Designing a minibinder against ClpS

The binder covers an exposed strand at the C-terminal end of the target, together with the helix and loop just before it. The target is the ATP-dependent Clp protease adaptor ClpS from the Bacteroidota/Chlorobiota group, and the binder is an 81-residue miniprotein. Every structure here is a computed model and every outcome a prediction, with nothing measured.

Target sequence: MPYFPTEHTDTLLAEDTVTGLQSHVILYNDDEHTIEEVVVQIVLATGYSFPYAMKLTMAVHTSGKETVFTGTISDCLRVASVLQEIQLQTEIVF

Starting binder: SLSEKLRKVFDEVIKESGLKPRLELRPPIKRGKRIIYPLPIFERGGEKSIWLLLVEVVPESKQDKPLEKYRKFLRKVVARQ

Predicted complex (target, then binder):
């Protein structure tokens, strides 16, 4: 299979992007964490209020996945990294 | 090396999936005590999203135990594809 270089992967290696592209962190539901663990981790990753993080957590639980942060790719990397410290399943979408 | 061990685990997970993978394991990025391996997902039109595998820096003698945790994570990512 031919390899296709991508600008988004190269941006991760550079840590910052000069573009204003909007990216999203998607959190997926899992059976390995309590609701409380997820809420706390979202607060740690984002600085959101606990009630808002609870709302996002309930949406993840109900819908299977939810967008929990939107911003630059650099900010999404930071948020996703904090969420993954307890092995939460996160994906960054461009 | 840890990089070589992780490549082997990744290749094994892809092979056992029985599916043509649209997922790559890219060179790591270091952040403090942590190593982050980007896992881009490709679709028509190129890279669509990225998963991150967070790997701790541990002595070589302790690397085998965490590899099972990373294998489980990779299986979940592949299963979602």
């Amino acid at each position: 299979m031919p390899y296709f270089p991508t600008e988004h992967t190269d941006t991760l290696l550079a840590e910052d992007t000069v573009t204003g592209l909007q990216s999203h962190v998607i959190l997926y539901n899992d059976d390995e964490h309590t609701i409380e663990e997820v809420v706390v981790q979202i607060v740690l990753a984002t600085g959101y209020s606990f009630p808002y993080a609870m709302k996002l957590t309930m949406a993840v639980h109900t819908s299977g996945k939810e967008t929990v942060f939107t911003g630059t790719i650099s900010d999404c990397l930071r948020v996703a990294s904090v969420l993954q410290e307890i092995q939460l399943q996160t994906e960054i979408v461009f | 090396s840890l990089s070589e061990k992780l490549r082997k685990v990744f290749d094994e997970v892809i092979k056992e999936s029985g599916l043509k993978p649209r997922l790559e394991l890219r060179p790591p990025i270091k952040r403090g005590k942590r190593i982050i391996y980007p896992l881009p997902i490709f679709e028509r039109g190129g890279e669509k999203s990225i998963w991150l595998l967070l790997v701790e820096v541990v002595p070589e003698s302790k690397q085998d135990k965490p590899l099972e945790k990373y294998r489980k994570f990779l299986r979940k990512v592949v299963a979602r594809q």

At the outset, the binder's third strand pairs with the target's edge strand through backbone hydrogen bonds to target Ile92 and Phe94. The binder's next loop lies against the target helix around Gln84, and its second helix reaches target Tyr28 and Glu32. Each candidate adds substitutions to the running best, initially the starting binder, and is compared with it.

Problem. How does R26I/I29T/K48G affect binding?

Solution. It is predicted to impair binding severely, leaving no reliable bound model. Binder Arg26 and Ile29 only graze the target's N-terminal region, whereas Lys48 hydrogen-bonds through its backbone to target Phe94. Flexible glycine could loosen that pairing, though the three substitutions cannot be separated.

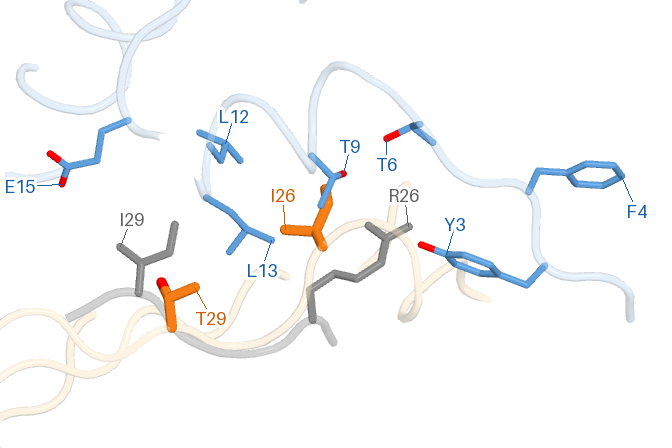
R26I and I29T overlaid on the earlier pose near target Thr6, Thr9 and Leu13, with old side chains gray, new ones orange and target residues blue. These views use one predicted model apiece and draw its polar contacts as dashes; the text counts only contacts that most of the models share.

Problem. What follows from R34K/P40H/E47S?

Solution. The predicted effect is strongly negative, and the binder's placement becomes uncertain. Binder Arg34 forms a salt bridge with target Glu85, Glu47 rests against target Phe94, and Pro40 has no lasting contact. Lysine keeps the charge at 34, but serine at 47 may be too short to reach the target.

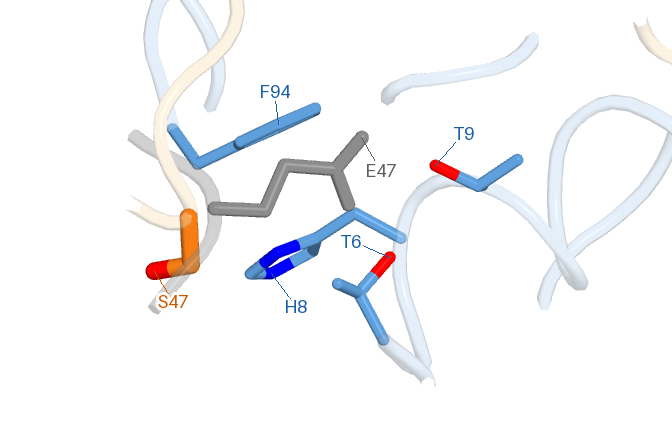
E47S overlaid on the earlier pose near target Thr9 and Phe94.

Problem. How does K20E/F42I/L54I fare?

Solution. It is predicted to impair binding greatly, with no trustworthy complex. Of these binder residues, only Leu54 steadily touches the target, at Gln84 and Glu85. Isoleucine branches close to the backbone and may suit this loop poorly, although the other substitutions could disturb the binder's fold.

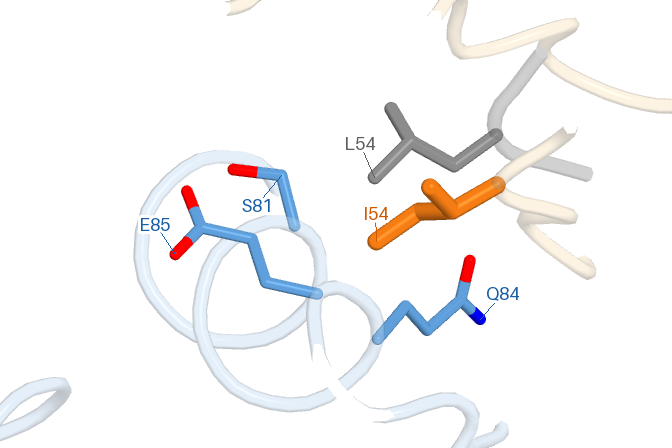
L54I beside target Ser81, Gln84 and Glu85.

Problem. What does E24M/I50K/K69N do?

Solution. The predicted effect is heavily negative, and no clear binding mode remains. Binder Ile50 nestles against target Leu12 and Phe94 while its backbone bonds to target Ile92, so lysine would bring a charge into a nonpolar spot. Shortening binder Lys69, which touches target Gln87, may contribute; binder Glu24 has no stable contact to lose.

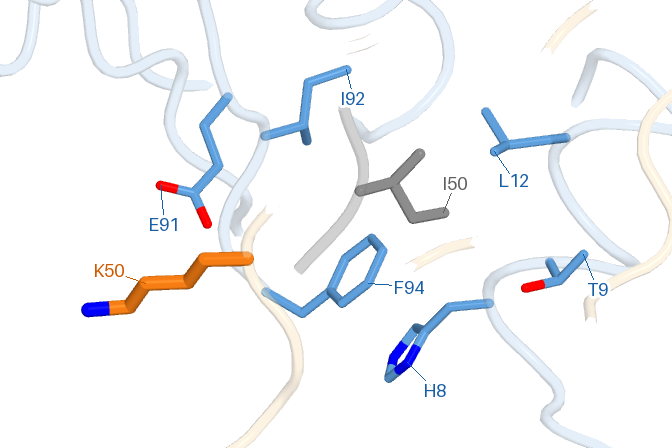
I50K overlaid on the earlier pose near target Leu12, Ile92 and Phe94.

Problem. What happens with I50A alone?

Solution. This candidate is predicted to impair binding sharply and cannot be placed with confidence. Alanine can still make the backbone bond to target Ile92 but offers little surface to target Leu12 and Phe94. The starting pose appears to depend on that nonpolar contact.

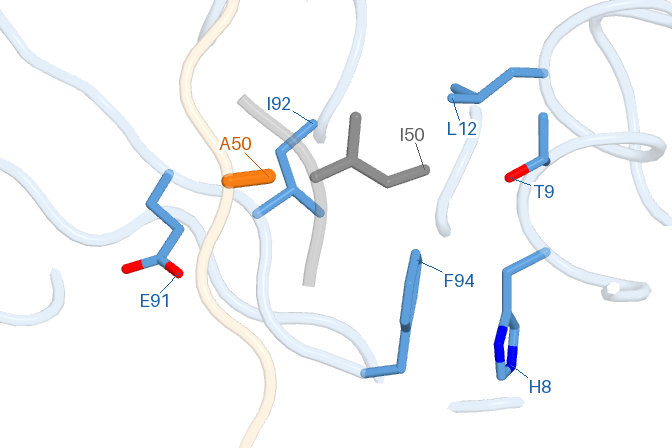
I50A overlaid on the earlier pose near target Leu12, Ile92 and Phe94.

Problem. What is the effect of W51F/K72Y/K76S?

Solution. The predicted effect is large and negative, without a dependable complex. Binder Trp51 spans target Tyr28, Gln89, Thr90 and Glu91, hydrogen-bonding to the last, while binder Lys72 and Lys76 form salt bridges with target Glu32. Phenylalanine lacks the hydrogen-bond donor and both charges disappear, so any of these losses could matter.

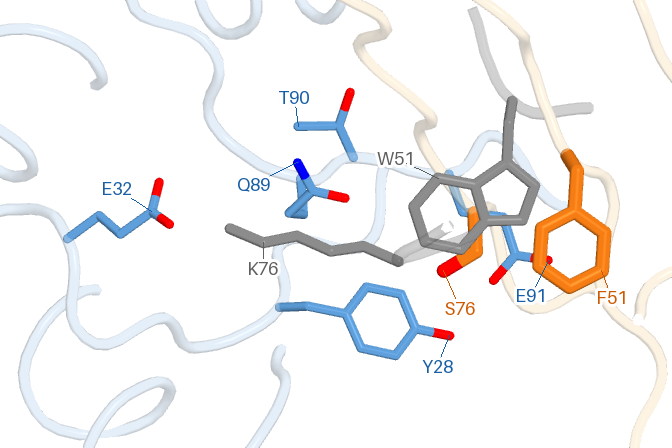
W51F and K76S overlaid on the earlier pose near target Tyr28, Glu32 and Glu91.

Problem. How does binding respond to P27R?

Solution. The substitution is predicted to impair binding badly, leaving the pose unresolved. Binder Pro27 sits in a loop without a persistent target contact, so the contacts do not explain this result.

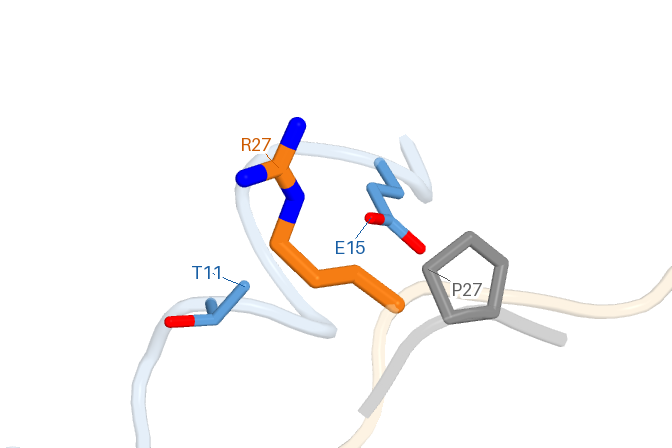
P27R near target Thr11 and Glu15.

Problem. What comes of E47D?

Solution. The predicted effect is strongly negative, with no convincing bound arrangement. Aspartate keeps the charge of binder Glu47 but is one carbon shorter. That length may be needed to lie against target Phe94.

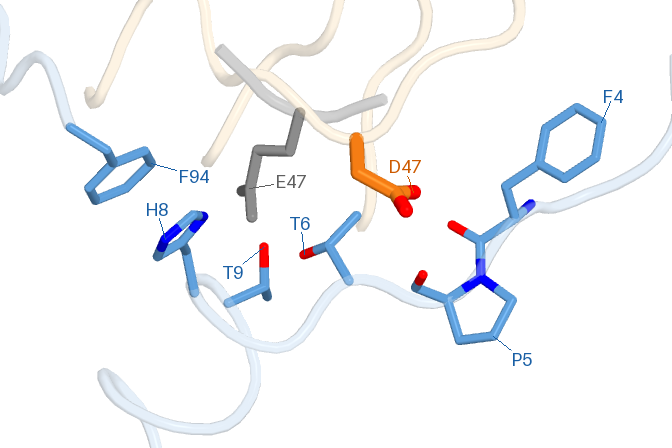
E47D overlaid on the earlier pose near target Thr9 and Phe94.

Problem. How does W51Y compare?

Solution. It is predicted to impair binding severely, and no reliable complex emerges. Tyrosine is aromatic and can donate a hydrogen bond, but its smaller ring probably cannot cover the surface from target Tyr28 to Glu91 as tryptophan does. The starting binder is still the running best.

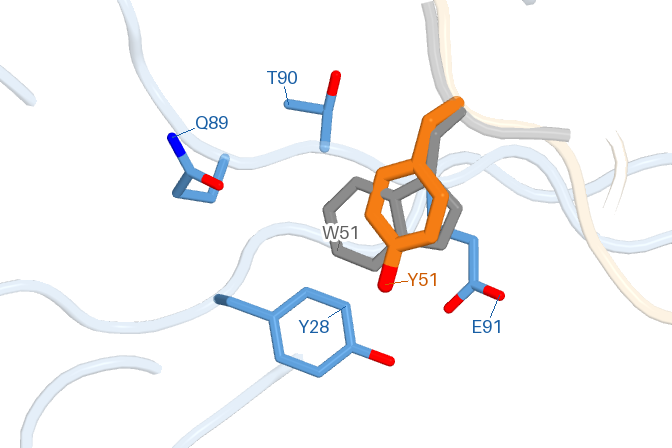
W51Y overlaid on the earlier pose near target Tyr28, Gln89, Thr90 and Glu91.

Problem. What results from E47R/L53K/A79E?

Solution. The combination is predicted to improve binding and becomes the running best. The pose shifts, and binder Arg47 lies against target Val93, whereas glutamate touched Phe94. Binder Lys53 brushes target Gln84, as leucine did, and now Gln87; position 79 stays off the interface.

Binder Arg31 takes over from Arg34 in the salt bridge to target Glu85. Binder Ile36 and Ile41 gain contacts with target Ser81 and Phe94 respectively, while binder Ser49 leaves Val93. Arginine's long chain and positive charge plausibly suit this acidic target, but no single substitution can be credited.

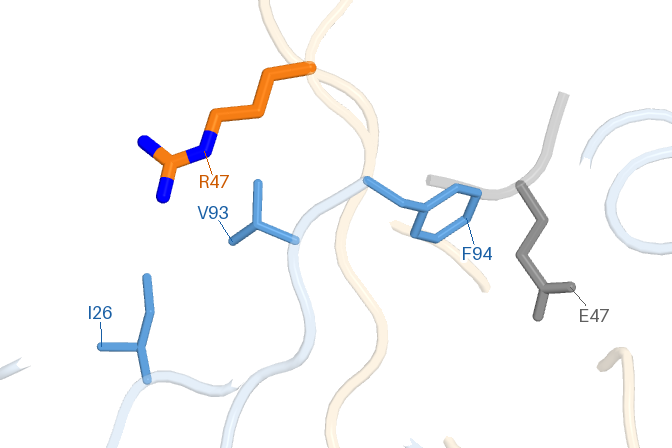
E47R near target Ile26, Val93 and Phe94, with the old binder overlaid on the new pose.

Problem. With those substitutions in place, what does E24S/P27V/L52H do?

Solution. The predicted effect is sharply negative, and the binder has no settled position. Binder Leu52 fits against target Ala80 and Gln84, with a backbone hydrogen bond to Gln84, and polar histidine may fit there poorly. Binder Pro27, now touching target Tyr3, could also matter; Glu24 has no regular contact.

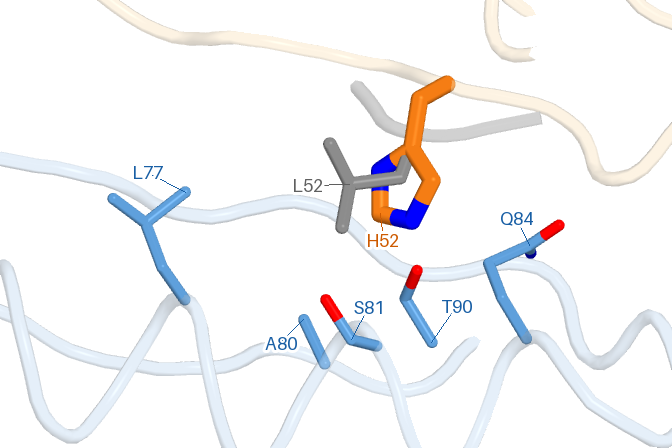
L52H overlaid on the earlier pose near target Leu77, Ala80 and Gln84.

Problem. How does R22K fare?

Solution. The predicted effect is about neutral, and the substitution is not kept. Neither arginine nor lysine at this position in the binder's first strand holds a target contact in these models, and the charge is preserved.

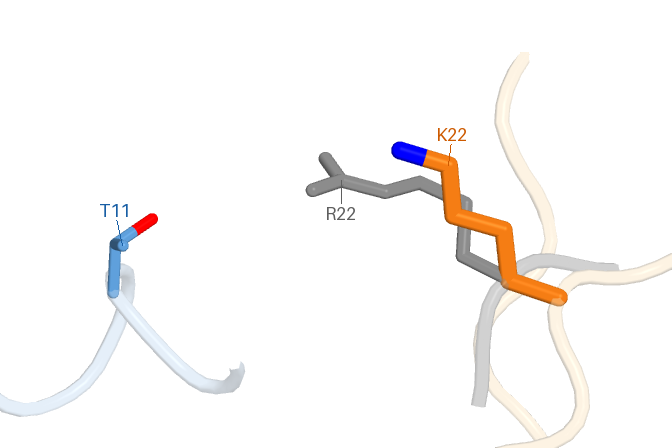
R22K near target Thr11.

Problem. What follows from R47D?

Solution. It is predicted to impair binding greatly, giving no credible pose. Aspartate reverses the charge and lacks the long chain that binder Arg47 lays against target Val93. It has now fared poorly in both backgrounds, consistent with a need for reach.

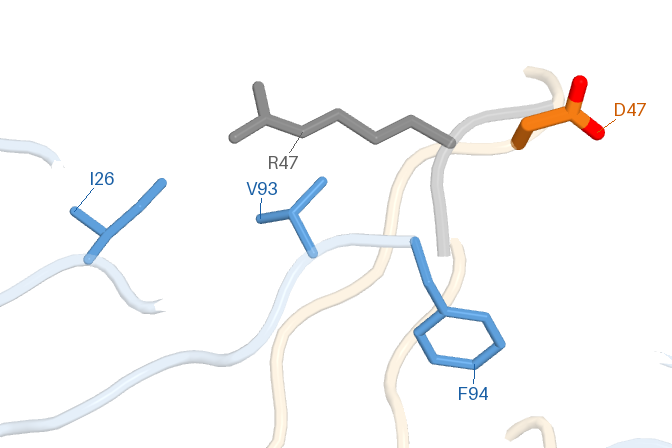
R47D overlaid on the earlier pose near target Val93 and Phe94.

Problem. What is the effect of K48Y?

Solution. The predicted effect is negative, so binder Lys48 stays. Tyrosine retains both the backbone bond and the packing with target Phe94, though the pose shifts. These contacts do not explain the decline; losing a positive charge near target Glu15 is one possibility.

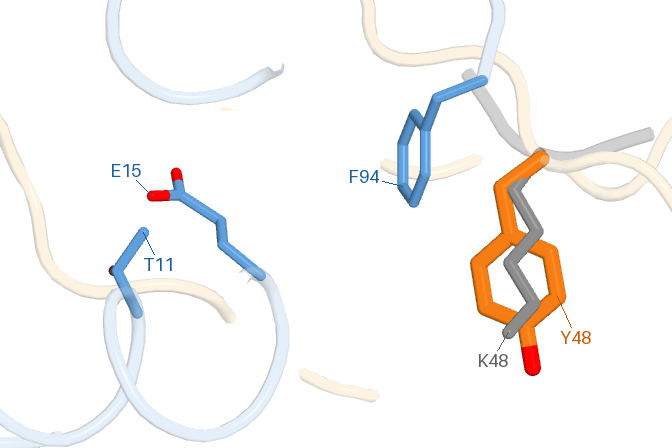
K48Y beside target Glu15 and Phe94.

Problem. What happens with E24Y/R47M/L54I?

Solution. The candidate is predicted to impair binding heavily, and its placement is unreliable. Methionine keeps much of binder Arg47's length by target Val93 but drops its charge. Isoleucine may distort the loop where binder Leu54 touches target Gln84, Glu85 and Gln87 and bonds through its backbone to Gln84. Binder Glu24 has no firm contact, and the cause cannot be isolated.

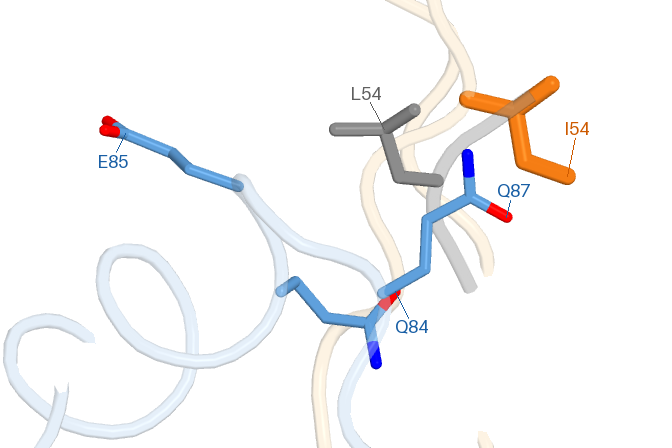
L54I overlaid on the earlier pose near target Gln84, Glu85 and Gln87.

Problem. How does binding respond to L23I/E24V/I41D?

Solution. The predicted effect is strongly negative, with no well-defined complex. Binder Leu23 and Glu24 lack lasting target contacts, but Ile41 leans on target Phe94. Placing a carboxylate against that nonpolar ring is a plausible, though unproven, cause.

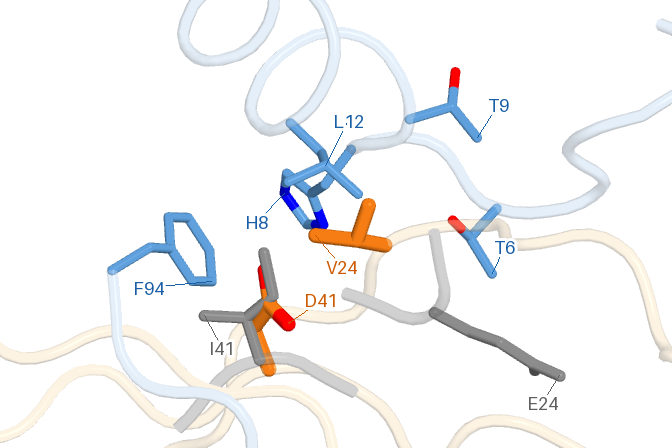
E24V and I41D overlaid on the earlier pose near target Leu12 and Phe94.

Problem. What comes of P27R/I50A/L54R?

Solution. Together they are predicted to improve binding, and all three enter the running best. Binder Arg27 gives up proline's contact with target Tyr3. Binder Ala50 loses the packing with target Phe94 but keeps the backbone bond to Ile92. Binder Arg54 retains packing and a backbone bond with target Gln84, while losing leucine's packing with Glu85 and Gln87.

The pose shifts: binder Tyr37 replaces Ile36 against target Ser81, binder Ile41 leaves target Phe94, and binder Arg31 loses its salt bridge. P27R and I50A were each predicted to be very harmful in the starting binder, so their effects appear to depend on context. Arg54 may complement the acidic surroundings, but its share is unknown.

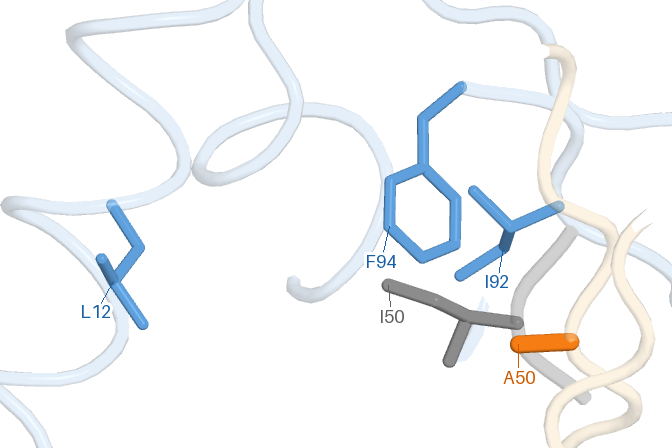
I50A beside target Leu12, Ile92 and Phe94.

Problem. How does Y70F compare?

Solution. It is predicted to improve binding greatly and is kept. Position 70, in the binder's second helix, has no sustained target contact before or after, although binder Leu52 gains one with target Ser81. Removing the hydroxyl may improve the binder's internal packing and settle that loop, an indirect explanation the contacts cannot confirm.

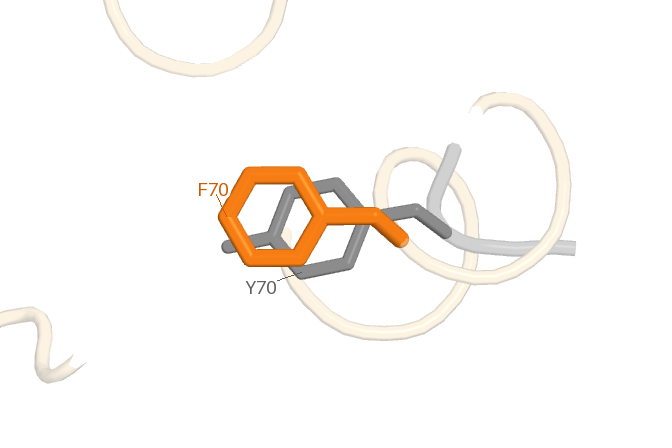
Y70F, with no target residue close enough to be drawn.

The overall best carries P27R/E47R/I50A/L53K/L54R/Y70F/A79E. It is predicted to bind far better than the starting binder, and its interface is modelled with confidence.

Final binder: SLSEKLRKVFDEVIKESGLKPRLELRRPIKRGKRIIYPLPIFERGGRKSAWLKRVEVVPESKQDKPLEKFRKFLRKVVERQ

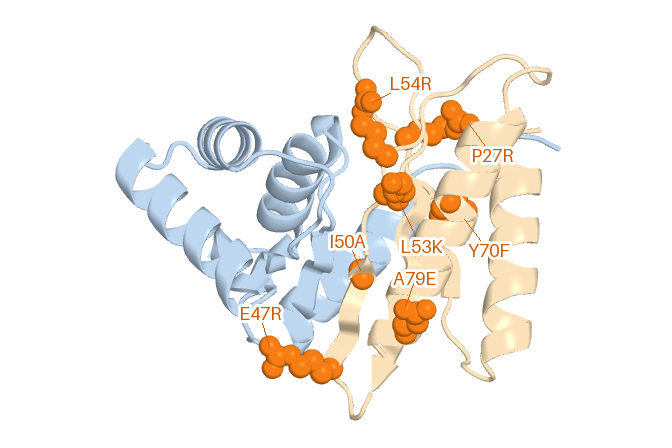
The final complex, with the target pale blue, the binder pale orange and side chains that differ from the start as orange spheres.

The predictions favor a binder that extends the target's sheet, with the backbones of binder Lys48, Ala50 and Leu52 bonded to target Phe94, Ile92 and Thr90. Along this stretch they favor a long, positive side chain at 47 over target Val93, and lysine at 48, which joins binder Arg22 in salt bridges to target Glu15. Binder Ser49 hydrogen-bonds to target Glu91, and the broad ring of Trp51 covers target Tyr28, Thr90 and Glu91, with binder Arg80 also meeting Tyr28. Position 50 takes isoleucine or alanine depending on the pose.

Against the target helix, the models favor nonpolar Leu52 beside target Ala80, Ser81 and Gln84, followed by Lys53 and Arg54 bonding to target Gln87 and, for Arg54, Gln84. Away from the interface they prefer phenylalanine to tyrosine at binder position 70.

The predictions argue most directly against aspartate at binder position 47 and tyrosine at 48 or 51. With less certainty, because these came in combinations, they also disfavor aspartate at 41, glycine at 48, lysine at 50, histidine at 52 and isoleucine at 54.